The target is a MoaD family protein from Methanosarcinales.

Target sequence: MVIVKFFSTLRNITEVREAIIEQEGSVYDILNALLSNYGDLKEAIFDEKGDIYINILLNGRNIEYLNGPATMVSQHDTLYLFPPIAGG

Starting nanobody, numbered sequentially along the chain: QVKLEESGGGLVQAGGSLRLSCAASGRTSSIYFVGWFRQTPGKERELVAAIDYVIREDHYADSVKGRFTISRDNAKSTVYLQMNSLKPEDTAVYYCAAAVRGELRFYWGPGTQVTVSS

Folding the sequences together gives this model.
Amino acid sequence: MVIVKFFSTLRNITEVREAIIEQEGSVYDILNALLSNYGDLKEAIFDEKGDIYINILLNGRNIEYLNGPATMVSQHDTLYLFPPIAGG
Amino acid sequence: QVKLEESGGGLVQAGGSLRLSCAASGRTSSIYFVGWFRQTPGKERELVAAIDYVIREDHYADSVKGRFTISRDNAKSTVYLQMNSLKPEDTAVYYCAAAVRGELRFYWGPGTQVTVSS
């Protein structure tokens, strides 16, 4: 199982602290799997082009220092999701 | 930009206490989440405690609840981690981390070593 933890405004959308995803795949695959139960996350995670625009840590590491959205996620991994909070 | 500097680490006997400090400088008014991660050799970093400014909630790992307290001093742009009843299992490098409005990355301090001897 992959654990996904929600922070800041994402908590208001999901109304839970975490979700469990019973599959492996890229970060992109795991985020798409979340939409089955948390459809309102779509616009919070993906821009109009379908690109991820939130902050993501895999086991406490920025995915941008790994393979970005293509980073592979295994069972027992934890994703930490942080929303893009506007600067103004 | 934000710069984070940890202090307060060291060697302590089991059952003892330490207080870690994380001093932030730069665009500190834009920080919306600040927390402490820790890492033991051979393992991934884990979130220990955090302040979520957006939902006004403190987060704690189950392994530290009741023993660790996170707090802040906004006037000094400093976040503290009070660690009581320390156990050898708490031995790790502790990192301060922050998320900033308008940016898609985390800022990290260089880390401070905490060693708890039995």
């Amino acid at each position: 199982m992959v654990i996904v933890k929600f922070f800041s405004t994402l908590r208001n959308i999901t109304e839970v602290r975490e979700a469990i995803i019973e599959q492996e795949g890229s970060v992109y695959d795991i985020l798409n799997a979340l939409l089955s139960n948390y459809g309102d996350l779509k616009e919070a995670i993906f821009d109009e082009k379908g690109d991820i625009y939130i902050n993501i840590l895999l086991n406490g590491r920025n995915i941008e220092y790994l393979n970005g959205p293509a980073t592979m996620v295994s069972q027992h991994d934890t994703l930490y999701l942080f929303p893009p909070i506007a600067g103004g | 930009q934000v710069k984070l500097e940890e202090s307060g680490g060291g060697l302590v006997q089991a059952g003892g206490s330490l207080r870690l400090s994380c001093a932030a400088s730069g665009r500190t008014s834009s920080i919306y989440f600040v927390g402490w991660f820790r890492q033991t050799p051979g393992k991934e970093r884990e979130l220990v405690a955090a302040i979520d400014y957006v939902i006004r909630e403190d987060h704690y790992a189950d392994s530290v609840k009741g023993r660790f307290t996170i707090s802040r001093d906004n006037a000094k742009s400093t976040v503290y981690l009070q660690m009581n009843s320390l156990k050898p299992e708490d031995t790790a490098v502790y990192y301060c981390a922050a998320a900033v409005r308008g940016e898609l990355r985390f800022y990290w301090g260089p880390g401070t070593q905490v060693t708890v001897s039995s």

All structures and binding outcomes here are computed predictions, and none has been measured.

## Step 1: D52N and G102S

The parent sequence, meaning the best design so far, is the starting nanobody. Its D52 (CDR2) hydrogen-bonds to target S8, backbone included, and its G102 (CDR3) forms a backbone-to-backbone hydrogen bond with target I85. What do D52N and G102S do together?

Result: The pair is predicted to bind far worse and, like any variant that falls short, is discarded. No reliable pose emerges. Asparagine may accept hydrogen bonds less well, or serine may distort the CDR3 backbone.

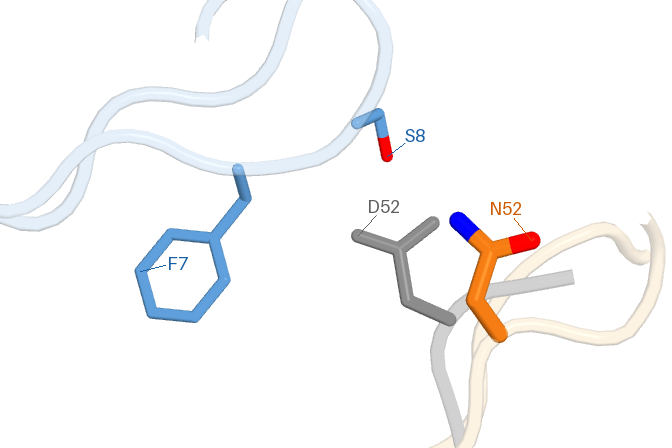
D52N overlaid on the parent's pose near target F7 and S8, with the old side chain gray, the new one orange and target residues blue. The close-ups each come from a single predicted structure, whose polar contacts are dashed; the text goes by what most predictions agree on, which may be fewer bonds.

## Step 2: F33W and E57M

Binder F33 (CDR1) rests on the target's strand residues F7 and F82, while binder E57 (CDR2) forms salt bridges with target R11 and R17. How do F33W and E57M fare?

Result: The variant outperforms in silico and becomes the parent sequence. W33 keeps the same partners, M57 only grazes R11, and binder Y32 loses contact with target S8. The larger ring may cover the aromatic patch better, though neither mutation is tested alone.

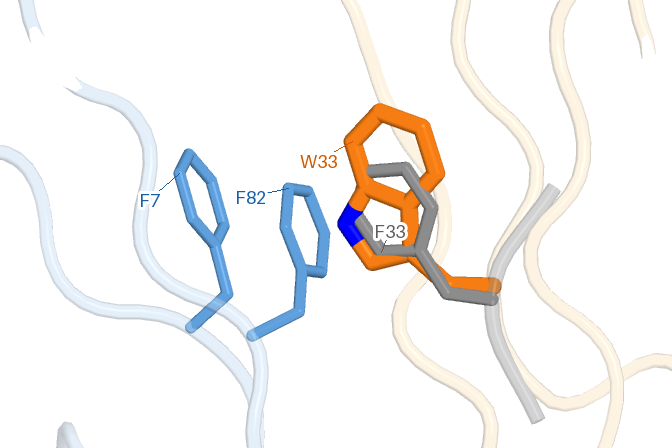
F33W beside target F7 and F82.

## Step 3: R101I and F106P

In CDR3, R101 lies against target I85, and F106 against target N55, L57 and F82. What follows from R101I plus F106P?

Result: Predicted binding falls sharply, with no dependable pose. Lost aromatic packing, a constrained backbone or the missing arginine could each contribute.

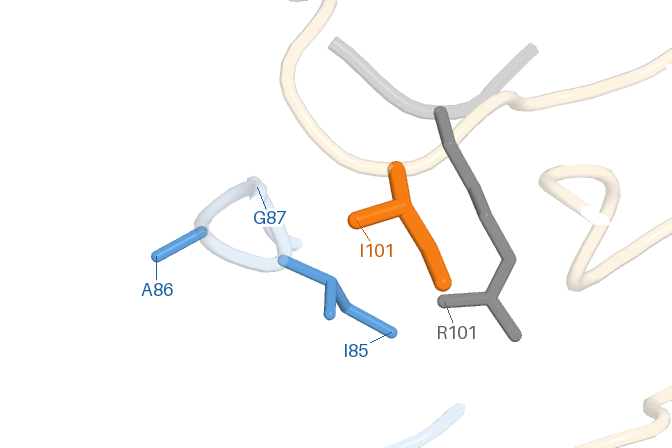
R101I near target I85, A86 and G87.

## Step 4: F106P

What does F106P do alone, replacing the binder ring that touches target N55, L57 and F82?

Result: It is predicted to be very harmful, again leaving the pose uncertain. This mutation suffices to account for step 3. Proline covers less surface and restricts the backbone, which probably suits this version of CDR3 poorly.

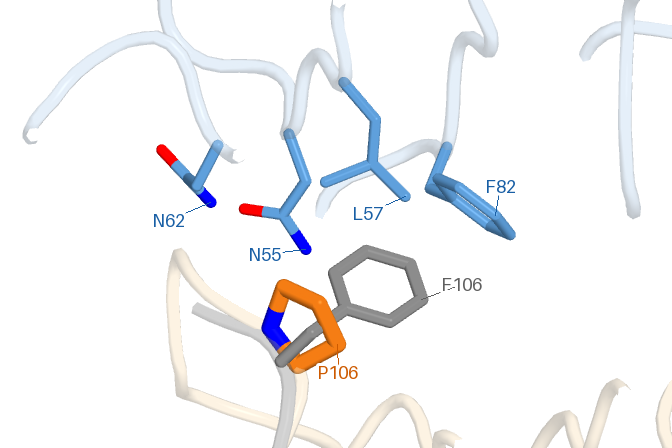
F106P near target N55, L57, N62 and F82.

## Step 5: R101I

And what of R101I alone, at the binder position touching target I85?

Result: It underperforms in silico. I101 still meets I85, a seemingly good hydrophobic match, so the contacts do not explain the decline.

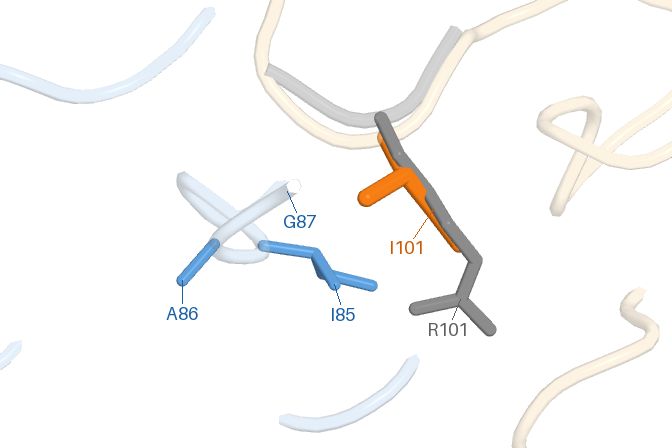
R101I beside target I85, A86 and G87.

## Step 6: I55V and R101A

Binder I55 (CDR2) contacts target S8 and the helix residue R11, and binder R101 contacts target I85. What happens when I55V and R101A shorten both?

Result: The pair is predicted to diminish binding. V55 keeps S8 but no longer reaches R11, A101 still touches I85, and binder R105 gains a backbone hydrogen bond to target N55. Reduced side-chain coverage at either position may be the cost.

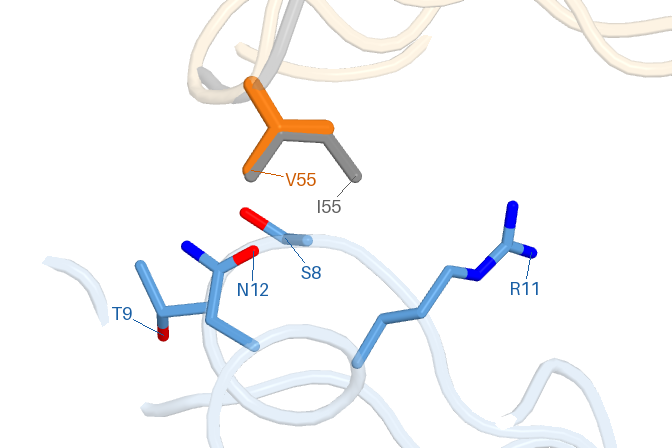
I55V near target S8, T9, R11 and N12.

## Step 7: R105P and F106P

Binder R105 only brushes target N55, N62 and Y65, while F106 lies on target N55, L57 and F82. How does CDR3 respond to R105P with F106P?

Result: The combination is predicted to boost binding and becomes the parent sequence. P105 sits against N55 and makes a backbone hydrogen bond to N62, while P106 keeps L57. Binder A99 gains target F82, and binder L104 gains target E64. Binder Y32 loses its hydrogen bond to the backbone of target P83, and binder F37 leaves target G60.

Since F106P alone was predicted to be very harmful, its effect depends on its neighbour. Consecutive prolines may hold a loop shape that fits here.

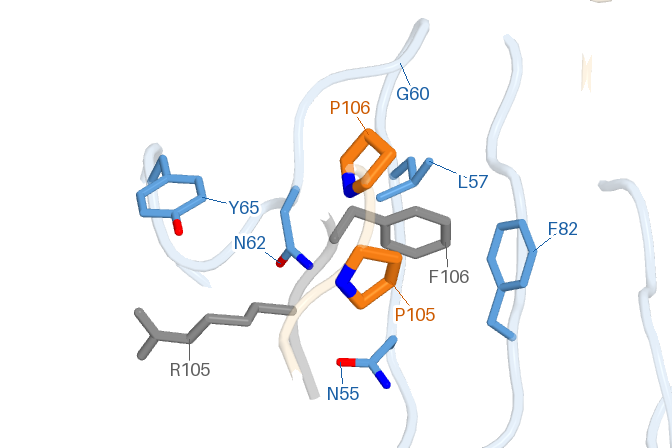
R105P and F106P near target N55, L57, G60, N62, Y65 and F82.

## Step 8: R101I

With the prolines in place, binder R101 still touches target I85. How does R101I fare in this setting?

Result: It is again predicted to be deleterious. I101 makes only glancing contact with target I85 and G87. Arginine's reach or charge may matter in both settings.

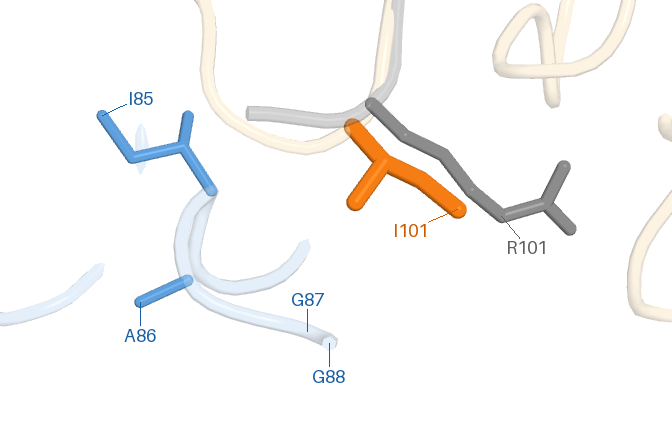
R101I near target I85, A86, G87 and G88.

## Step 9: V34I

Binder V34 (CDR1) has no consistent contact with the target. What does V34I do?

Result: The variant is predicted to bind better and becomes the parent sequence. I34 also stays off the target, but binder H59 now touches target F7. This position usually faces a nanobody's core, so the extra carbon may act indirectly through internal packing.

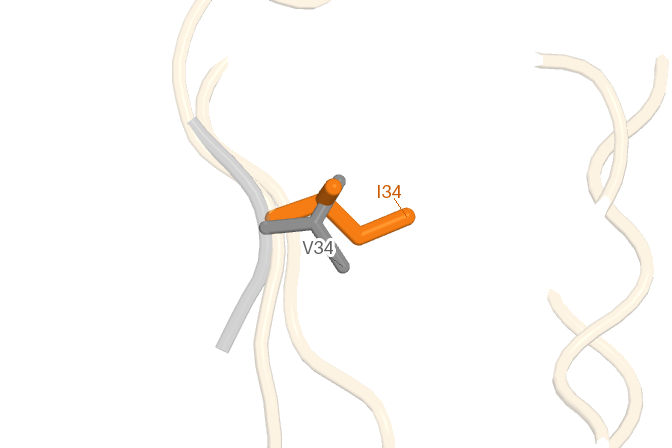
V34I, with no target residue close enough to be drawn.

## Step 10: Y32L

Binder Y32 (CDR1) leans on target I85. What is the effect of Y32L?

Result: It is predicted to be strongly deleterious, and the model finds no convincing pose. Leucine is hydrophobic too, so the site may need tyrosine's flat ring or its hydroxyl.

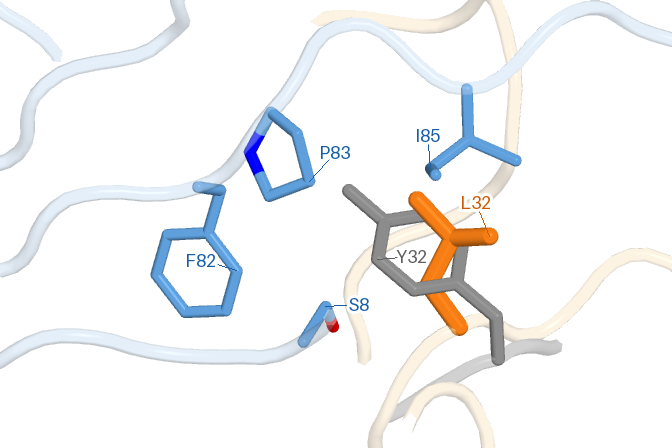
Y32L overlaid on the parent's pose near target S8, F82, P83 and I85.

## Step 11: Y32L and V54Y

Binder Y32 contacts target I85, and binder V54 (CDR2) contacts target S8. What happens when V54Y accompanies Y32L?

Result: The pair underperforms badly in silico, without a settled pose. Y32L already does this alone, so V54Y offers no rescue and its own effect remains unknown.

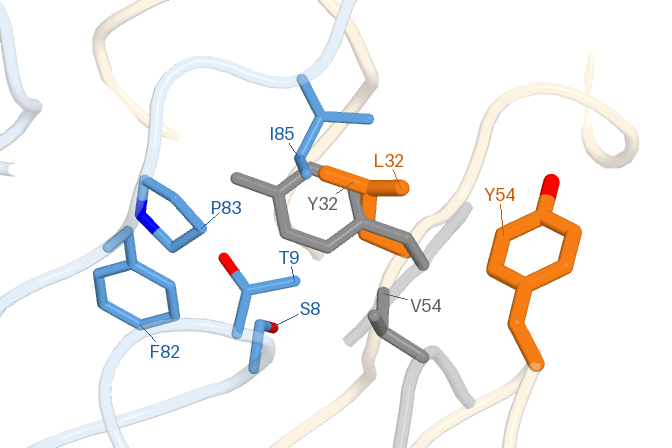
Y32L and V54Y overlaid on the parent's pose near target S8, T9, F82, P83 and I85.

## Step 12: D52Y and A99Y

Binder D52 hydrogen-bonds to target S8, and binder A99 (CDR3) touches target F82. How do D52Y and A99Y fare?

Result: They are predicted to diminish binding greatly, and no trustworthy pose remains. Removing the carboxylate probably breaks the bonds to S8, and either ring could crowd the interface.

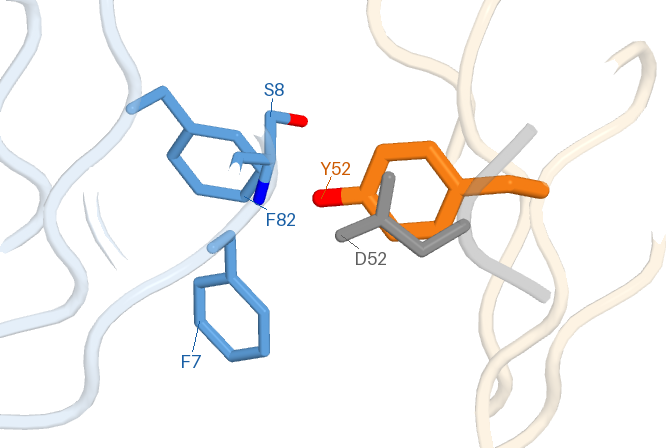
D52Y overlaid on the parent's pose near target F7, S8 and F82.

## Step 13: D52F and V54A

Binder D52 and V54 both meet target S8, the aspartate through hydrogen bonds. What do D52F and V54A do?

Result: The variant is predicted to bind much worse and adopts a different pose. F52 lies on target S26, Y28 and A70, and A54 skims target D29. Phenylalanine cannot replace the aspartate's hydrogen bonds, which may be why the original site is abandoned.

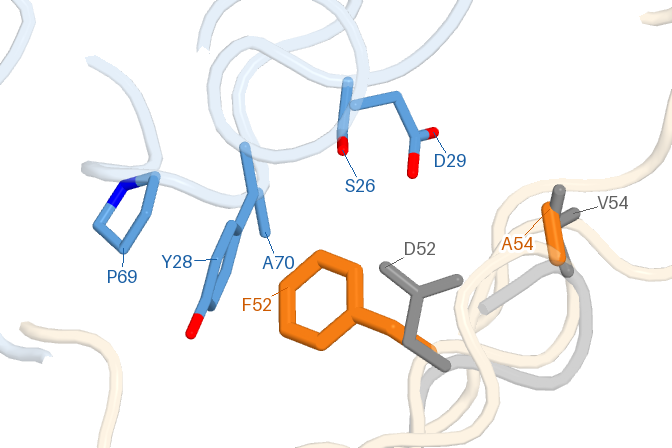
D52F and V54A, with the old binder overlaid on the new pose, near target S26, Y28, D29, P69 and A70.

## Step 14: Y32Q

What if Y32Q puts a polar amide where the binder's ring meets target I85?

Result: Predicted binding drops steeply, and the pose is unresolved. With neither leucine nor glutamine standing in for tyrosine, the aromatic ring seems important.

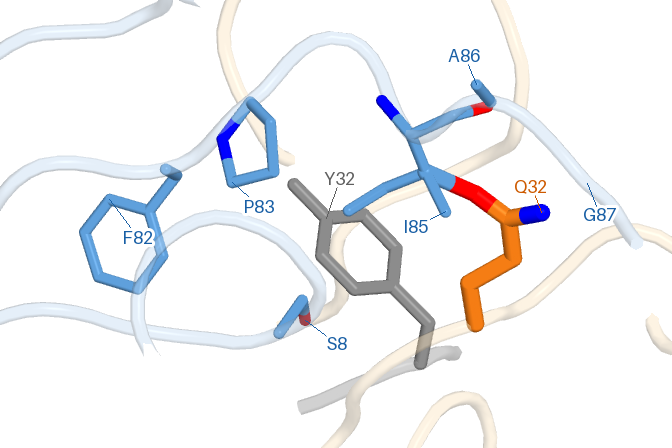
Y32Q near target S8, F82, P83, I85, A86 and G87.

## Step 15: R101Q and L104I

In CDR3, R101 touches target I85, and L104 touches the target's helix at E64. What comes of R101Q with L104I?

Result: The pair is predicted to be harmful. Q101 has no lasting target contact, I104 shifts to target N62 and Y65, and binder G102 loses its backbone bond to I85. Either mutation could have displaced the loop.

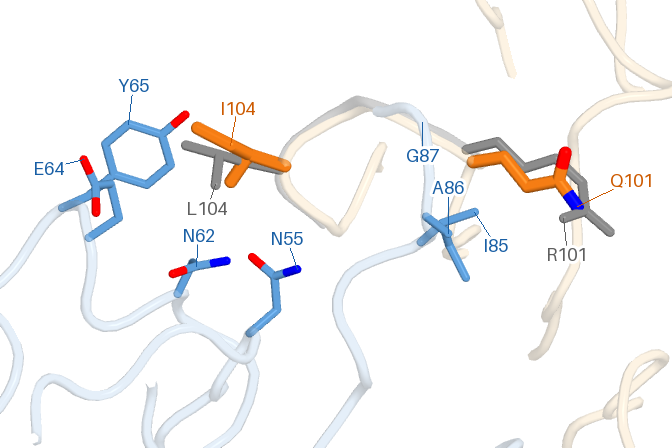
R101Q and L104I near target N55, N62, E64, Y65, I85, A86 and G87.

## Step 16: V54A and G102K

Binder V54 rests on target S8, and binder G102 bonds backbone to backbone with target I85. How do V54A and G102K perform?

Result: They underperform by a wide margin in silico. A54 keeps S8, while K102 touches target A86 and lacks the I85 bond. Binder Y32 regains its bond to target P83, and binder M57 loses target R11. Glycine may permit a backbone shape that lysine cannot, although V54A could contribute.

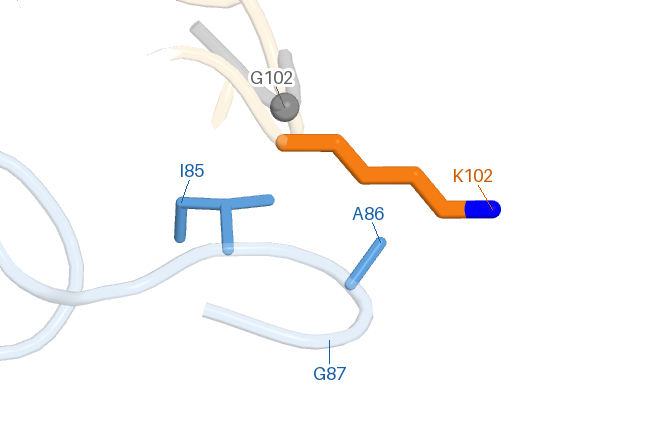
G102K near target I85, A86 and G87.

## Step 17: W33Y and P105Q

Binder W33 covers target F7 and F82, while binder P105 contacts target N55 and hydrogen-bonds through its backbone to target N62. What do W33Y and P105Q do?

Result: The variant is predicted to bind far worse, with no credible pose. P106 is left without its neighbouring proline, as in step 4, but the smaller ring at 33 may also matter.

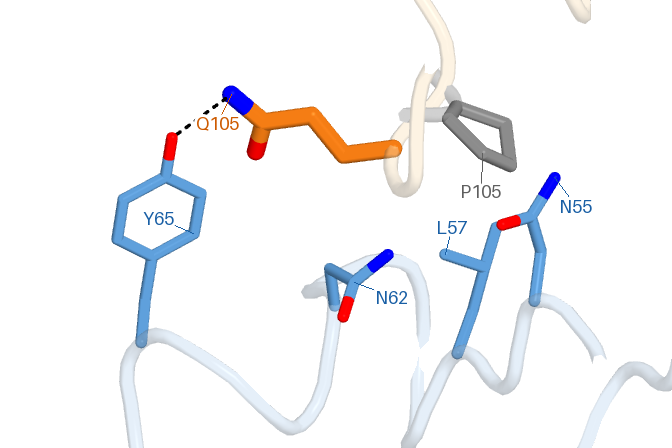
P105Q near target N55, L57, N62 and Y65.

## What the predictions favor

The best design comes from step 9. It carries F33W, V34I, E57M, R105P and F106P, and is predicted to bind far better than the start, in a confidently modelled pose.

Final sequence: QVKLEESGGGLVQAGGSLRLSCAASGRTSSIYWIGWFRQTPGKERELVAAIDYVIRMDHYADSVKGRFTISRDNAKSTVYLQMNSLKPEDTAVYYCAAAVRGELPPYWGPGTQVTVSS

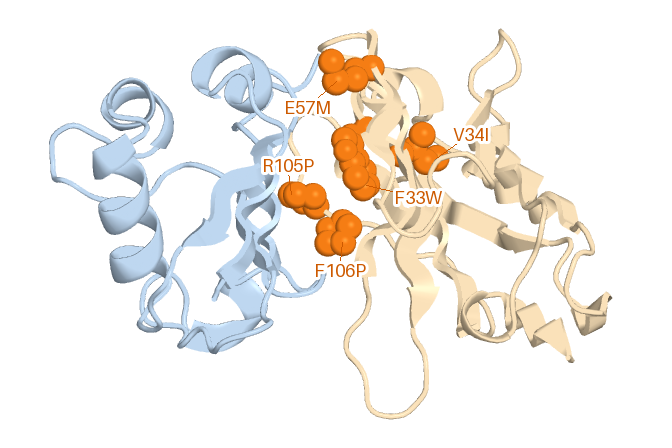
The whole final complex, with the target pale blue, the binder pale orange and side chains that differ from the start as orange spheres.

The predictions favor a large aromatic at binder position 33 over target F7 and F82, with isoleucine next door at 34. At target S8 they favor binder D52 as a hydrogen-bond partner, alongside V54 and I55. The starting salt bridges from binder position 57 appear dispensable.

Around target I85, they favor tyrosine at binder position 32, arginine at 101 and glycine for the backbone bond at 102. Against target N55, L57 and N62, they favor prolines at binder positions 105 and 106 together.

On the binder, the predictions argue against a lone proline at 106, a non-aromatic residue at 32 and isoleucine at 101. Replacing D52 or G102 also looks risky, though those mutations were only tested alongside others.